Client: My target is the putative acyl carrier protein AcpP from Magnetospira sp., or possibly one domain of it, and my binder is a nanobody.

The target sequence is: MSQETMETEVRHLLAAIIDTDAAALTPEAAINSFPGWDSFAHMNIMMMLNETFQVPIDETTIIRCTSLSGILEMLKT

The starting nanobody is: QVQLVESGGGSVQAGGSLRLSCAASGYTSSIFAMGWFRQAPGKEREGVAALIVSVGIPYYADSVKGRFTVSLDNAKNTVYLQMNSLKPEDTALYYCAAKDLSSRGRGPAGRVSYWGQGTQVTVSA

Structure prediction before any mutation:
Amino acid sequence: MSQETMETEVRHLLAAIIDTDAAALTPEAAINSFPGWDSFAHMNIMMMLNETFQVPIDETTIIRCTSLSGILEMLKT
Amino acid sequence: QVQLVESGGGSVQAGGSLRLSCAASGYTSSIFAMGWFRQAPGKEREGVAALIVSVGIPYYADSVKGRFTVSLDNAKNTVYLQMNSLKPEDTALYYCAAKDLSSRGRGPAGRVSYWGQGTQVTVSA
Repeated sequence: MSQETMETEVRHLLAAIIDTDAAALTPEAAINSFPGWDSFAHMNIMMMLNETFQVPIDETTIIRCTSLSGILEMLKT
Repeated sequence: QVQLVESGGGSVQAGGSLRLSCAASGYTSSIFAMGWFRQAPGKEREGVAALIVSVGIPYYADSVKGRFTVSLDNAKNTVYLQMNSLKPEDTALYYCAAKDLSSRGRGPAGRVSYWGQGTQVTVSA
């Protein structure tokens, strides 16, 4: 999967979980600062990352994936 | 299979403080987030404060930032809401909420797996 296709898919999946427009998600969009990205939404985001991209759910990944930029950096590896 | 019981509600004058408690029982090891919602008469239930259990990352609604603090006592499976500088606008029924990985609903309430019965908070001018 190309980097650009993965980023597009991530934005759409996040937008669905947070209930927002994918175009509103800038790299700085994050828990506590972006409308709708609360603790409950964040755990749904972690479940999506686990199911779609095989990201493990643990203390490290939960912290690293708290913003769109953090998620995209995690997925580069 | 998880039960949530709130306590600590009551009546206070504006500027006062209250501390809500929510004790979880049952399969609590499956809980990943816990927090508080509130519903005033004629309004929709709204999120107030929450945290991610394993890492303690908190969330606060803008209307309560700086006044409310959410915390967790893991040994007691109990989440707290310390409410300071209370305003009449904080008057509502306050519900404890918890999430395991089974719920995938949309919107703030749809993400919640378990609800408490609610505890009333009334703030007089």

What is the site like?

Consultant: It is mostly helical, with hydrophobic target residues such as I17, F40, M43, M47 and I62 among the acidic D19, D38, E51 and E59. Numbering is sequential along each chain, without an antibody scheme. All structures and binding effects here are computed, not measured. Each trial is compared with the parent sequence, the best design so far.

Client: The first trial is R to I at position 111 in CDR3. That arginine forms a salt bridge with target D38, hydrogen bonds to the I17 backbone and rests against F40 and A41.

Consultant: Predicted affinity falls sharply, and no reliable binding pose emerges. This parent may depend on polar contacts that isoleucine cannot make.

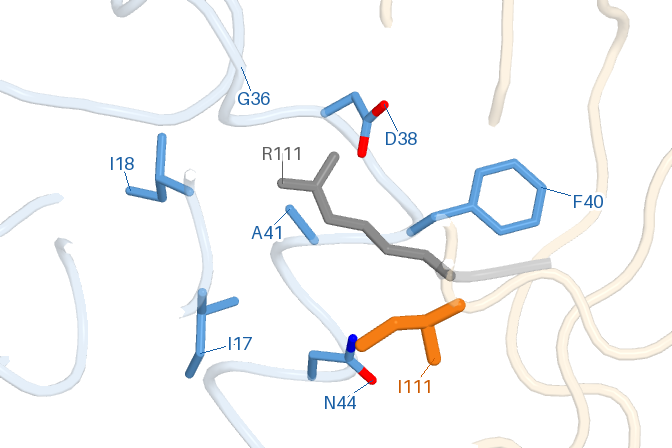
R to I at position 111 near target I17, D38 and F40, with the old side chain gray, the new one orange and target residues blue. Throughout, dashed lines are the polar contacts of just the one model drawn; some don't hold up in repeat predictions, and the text doesn't count them.

Client: What about R to V at position 111, replacing the same contacts?

Consultant: That is also expected to hurt badly, leaving the pose uncertain. Valine likewise has no charge to offer target D38.

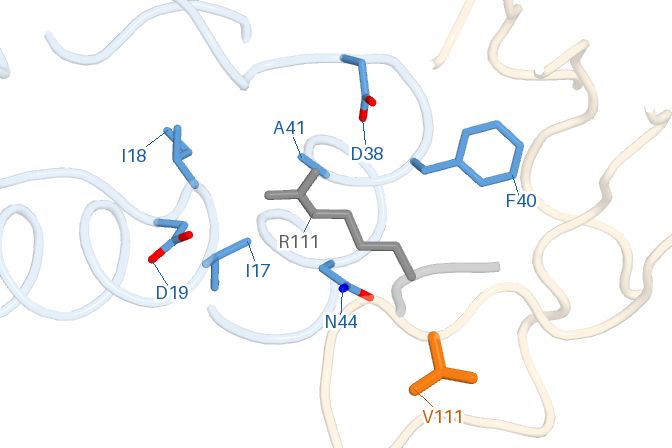
R to V at position 111, beside target I17, D38 and F40.

Client: And G to T at position 35 in CDR1, where glycine grazes target F40?

Consultant: Predicted binding is greatly reduced, with no dependable pose. A branched side chain may crowd the space around F40.

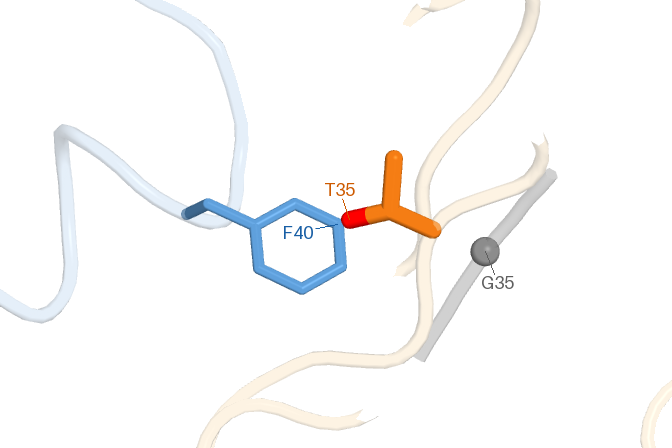
G to T at position 35, with target F40.

Client: Next is R to Y at position 111, again replacing the partner of target D38.

Consultant: It is computed to be unfavorable, though less severely, and the pose is unresolved. Tyrosine can hydrogen bond, but probably cannot replace the salt bridge in this parent.

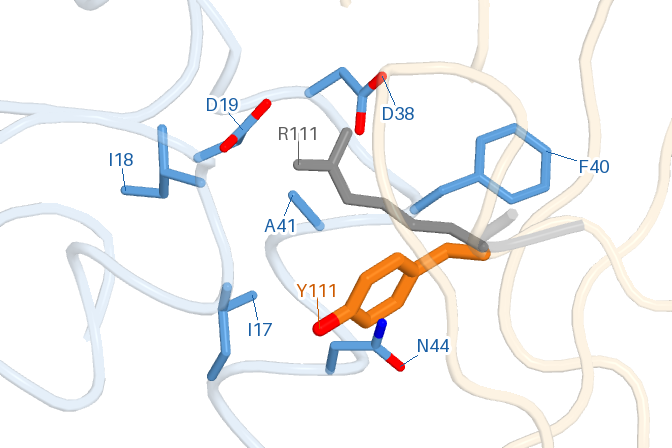
R to Y at position 111, near target D38, F40 and A41.

Client: One trial combines A to F at position 33, Y to R at position 59 and A to Q at position 98. The old residues contact target S39 and F40, contact N32 and D38, and brush F40, respectively.

Consultant: The combination is predicted to destabilize the complex greatly, and yields no trustworthy pose. Enlarging the alanines could crowd F40, but no single change can be blamed.

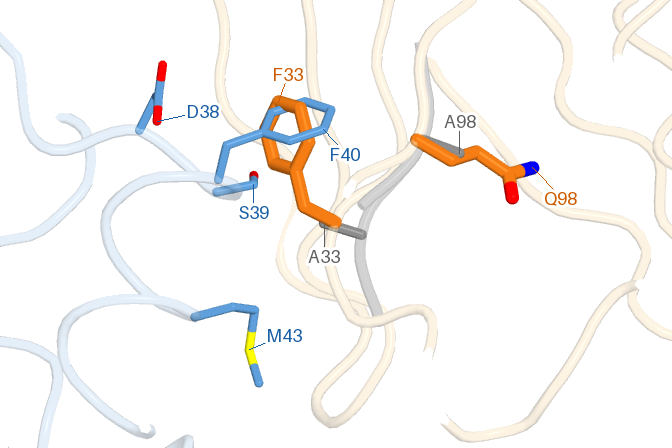
A to F at position 33 and A to Q at position 98, near target S39 and F40.

Client: How about R to Y at position 104 in CDR3? The arginine lies against target M47 and forms a salt bridge with E51.

Consultant: Predicted affinity rises, and this becomes the parent sequence. Tyrosine gives up the salt bridge but contacts both M47 and M48. An aromatic ring plausibly suits these flexible, nonpolar methionines better.

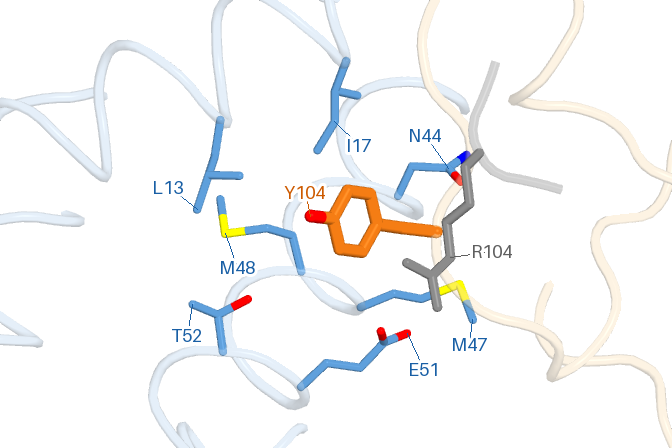
R to Y at position 104, with target M47, M48 and E51.

Client: Now R to G at position 111. In this parent, arginine pairs with target D38, touches A41, and makes hydrogen bonds involving backbone with G36 and N44.

Consultant: Predicted binding is much reduced, and no pose is convincing. The loop still seems to need arginine at this stage.

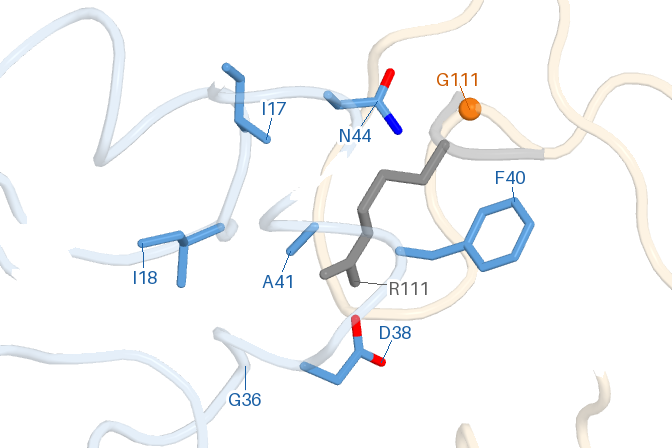
R to G at position 111, near target G36, D38 and N44.

Client: What of Y to F at position 104, where the ring meets target M47 and M48?

Consultant: It is expected to hurt. Phenylalanine keeps both methionines and also touches target E51, so lost packing does not explain it. The hydroxyl may be more comfortable beside that acid, though no hydrogen bond is evident.

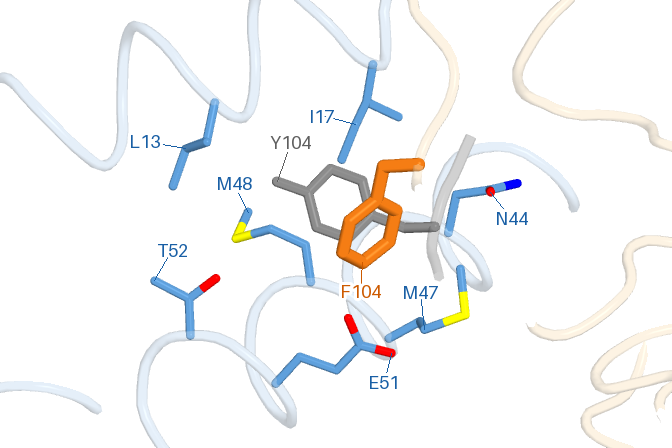
Y to F at position 104, beside target M47, M48 and E51.

Client: And G to E at position 107 in CDR3, which has no consistent target contact?

Consultant: Predicted affinity falls steeply, without a reliable pose. The loop may need glycine's flexibility, or nearby target D19 may repel the glutamate.

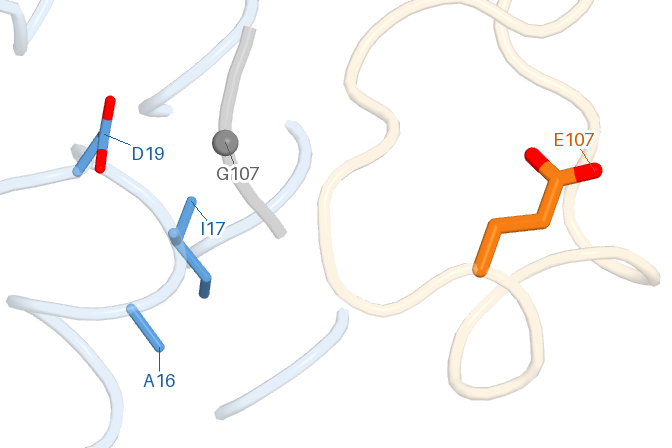
G to E at position 107, near target A16, I17 and D19.

Client: Then come I to V at position 52 and I to T at position 57 in CDR2, with R to L at position 106 in CDR3. Binder I52 contacts target M43 and I62, binder I57 contacts E59, and R106 now has no lasting partner.

Consultant: Together they are predicted to stabilize the complex, and all are carried forward. V52 keeps the same partners, T57 only skims target E59, and L106 settles against target A16 and I17. That hydrophobic contact is a plausible reason, but no trial isolates it.

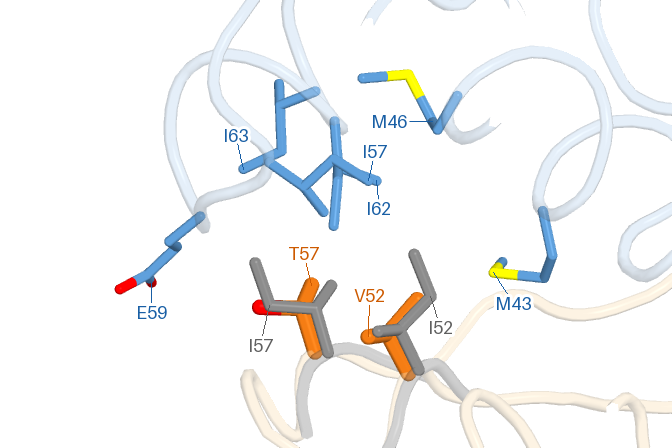
I to V at position 52 and I to T at position 57, with target M43, E59 and I62.

Client: What does R to G at position 111 do in this parent? Arginine here pairs with target D38, contacts F40 and A41, and hydrogen bonds with I17, G36 and N44.

Consultant: This time predicted binding is improved, and glycine joins the parent sequence. It makes only faint contact with target N44, which binder Y104 no longer packs against. However, binder A50 gains target S39, V52 gains target I57, and T57 hydrogen bonds to target E59. Perhaps the preceding changes make arginine dispensable, and removing its bulk lets CDR2 seat more closely.

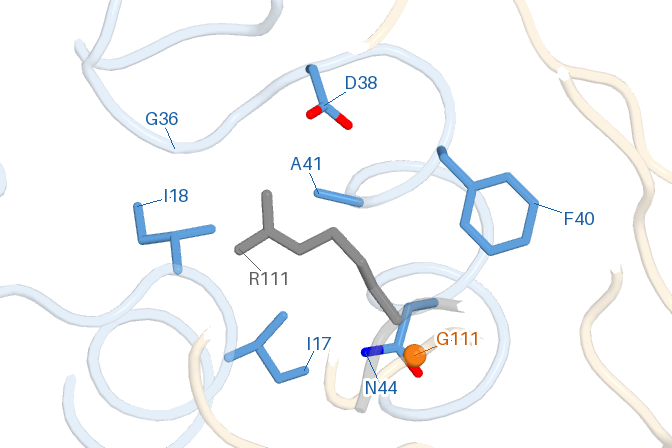
R to G at position 111, with target D38, F40 and N44.

Client: Suppose we reverse an earlier change, with Y to R at position 104. Tyrosine now contacts target I17, M47, M48 and E51.

Consultant: That is computed to be highly unfavorable, and the pose becomes uncertain. A possible salt bridge apparently cannot make up for the ring's packing.

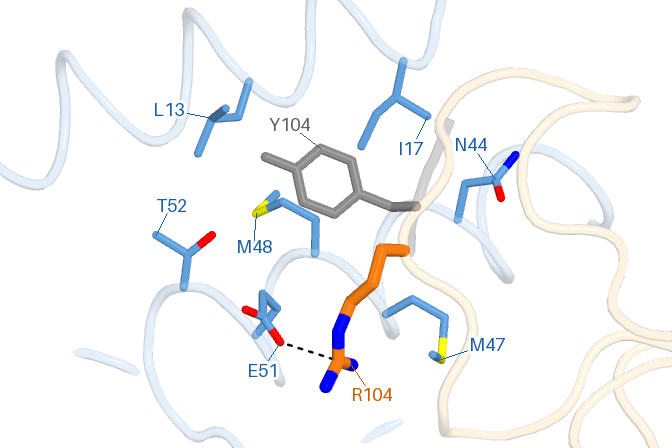
Y to R at position 104, near target I17, M47, M48 and E51.

Client: And P to F at position 108 in CDR3, where proline rests on target D19?

Consultant: Predicted affinity falls a long way, with no credible pose. Proline may hold the loop's turn, and a large nonpolar ring is a poor match for aspartate.

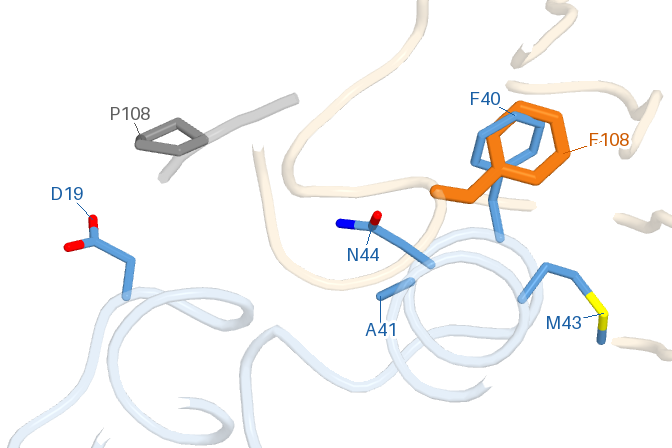
P to F at position 108, beside target D19.

Client: How does L to V at position 51 fare? This CDR2 leucine hardly reaches target M43.

Consultant: It is expected to hurt considerably, and no pose is well supported. So light a contact does not explain that, but leucine may brace CDR2 from within.

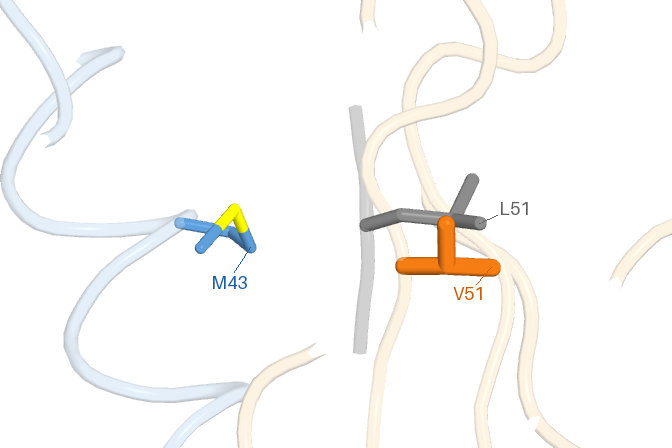
L to V at position 51, with target M43.

Client: Another trial combines K to W at position 99, Y to R at position 104 and G to R at position 110, all in CDR3. K99 contacts target F40, N44 and M47, Y104 covers I17, M47, M48 and E51, and G110 brushes N44.

Consultant: Predicted binding is greatly reduced, and the pose shifts. W99 contacts target M43 and M47 and hydrogen bonds to N44, R110 makes a backbone hydrogen bond with N44, and R104 just reaches E51. Other contacts form, but binder A33, A50 and V52 each lose a partner. The change at 104 is expected to hurt badly even alone, so the others' shares are unclear.

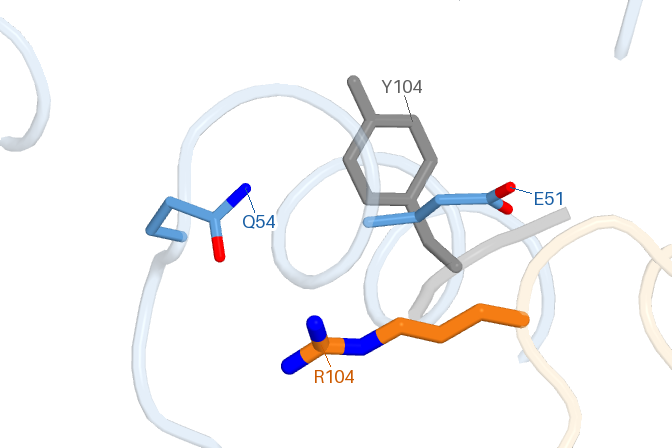
Y to R at position 104, with target E51 and Q54.

Client: What about G to Q at position 105 in CDR3, which makes a backbone hydrogen bond with target N44?

Consultant: It is predicted to destabilize the complex severely, leaving no clear pose. That close approach may require glycine's small size or backbone freedom.

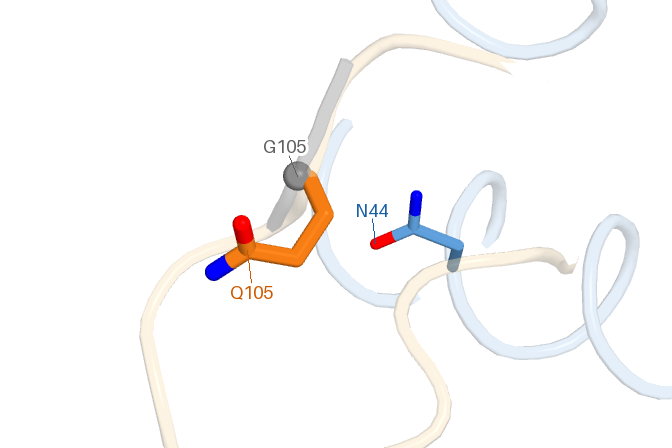
G to Q at position 105, beside target N44.

Client: And K to Y at position 99, where lysine lies along target F40, N44 and M47?

Consultant: Predicted affinity falls substantially. Tyrosine contacts target M43 and M47 but loses F40 and N44. The binder shifts, gaining contacts through Y59 and L101 while losing some through A50, V52 and V55. Tryptophan here also accompanies a shift, suggesting that a slender chain fits better than a ring.

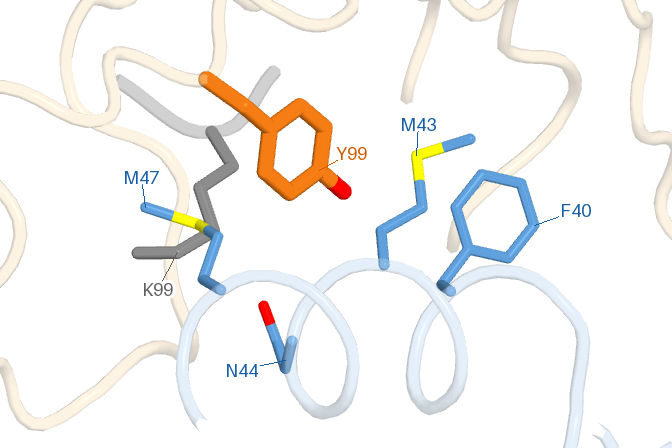
K to Y at position 99, among target F40, M43, N44 and M47.

Client: What happens with F to G at position 32 in CDR1? The ring contacts target M43, M47 and I57.

Consultant: The change is computed to be strongly unfavorable. Glycine scarcely touches M43, and binder A33, A50 and V52 trade or lose partners. Removing the ring probably uncovers that hydrophobic patch.

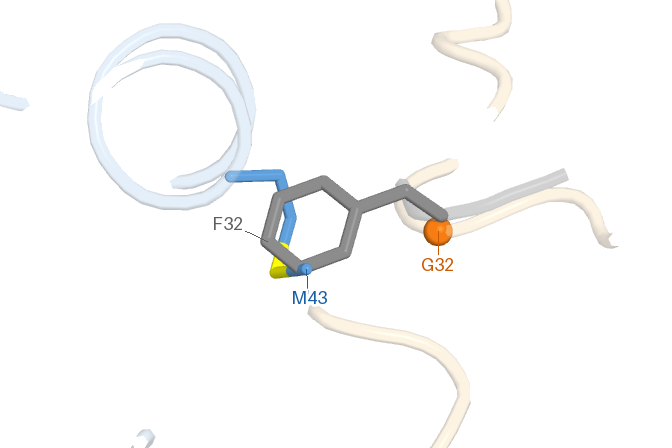
F to G at position 32, with target M43.

Client: And V to I at position 112 in CDR3, which sits against target F40?

Consultant: It is expected to hurt greatly, and no reliable pose remains. The space around F40 may be too tight for even one more carbon.

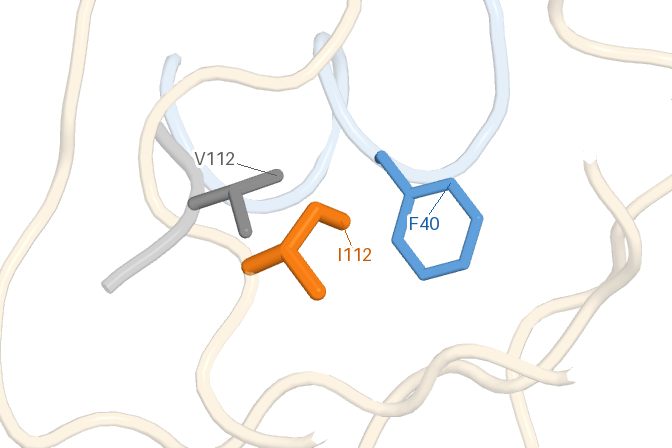
V to I at position 112, beside target F40.

Client: Which design is best overall?

Consultant: The one carrying V52, T57, Y104, L106 and G111. Its predicted binding is greatly improved over the start, and its interface is modelled with confidence.

Its sequence is: QVQLVESGGGSVQAGGSLRLSCAASGYTSSIFAMGWFRQAPGKEREGVAALVVSVGTPYYADSVKGRFTVSLDNAKNTVYLQMNSLKPEDTALYYCAAKDLSSYGLGPAGGVSYWGQGTQVTVSA

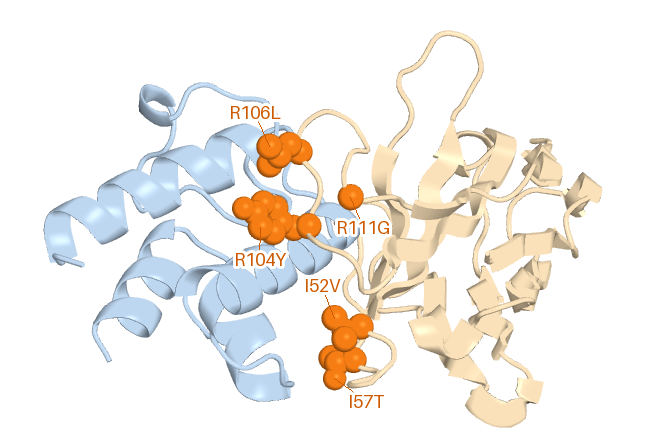
The final complex, with the target pale blue, the binder pale orange and side chains that differ from the start as orange spheres.

Client: So what does this target want from a binder?

Consultant: The predictions favor close hydrophobic packing. Target F40 sits among binder F37, A50, A97, K99 and V112, while M43 meets binder F32, A33, V52 and Y59. They favor a ring at 32, slender lysine at 99, tyrosine at 104 against target M47 and M48, and probably a nonpolar side chain at 106 against A16 and I17.

Hydrogen bonds complete the modelled interface: binder T57 with target E59, S103 with E51, and backbone bonds from binder Y59, Y60, G105 and G107.

The predictions disfavor extra bulk around target F40, shortening binder L51, and replacing binder G105, G107 or P108 with larger residues. Nor do the target's acids automatically call for arginine. Tyrosine is preferred at 104, and glycine at 111, though the latter only once the changes at 52, 57 and 106 are in place.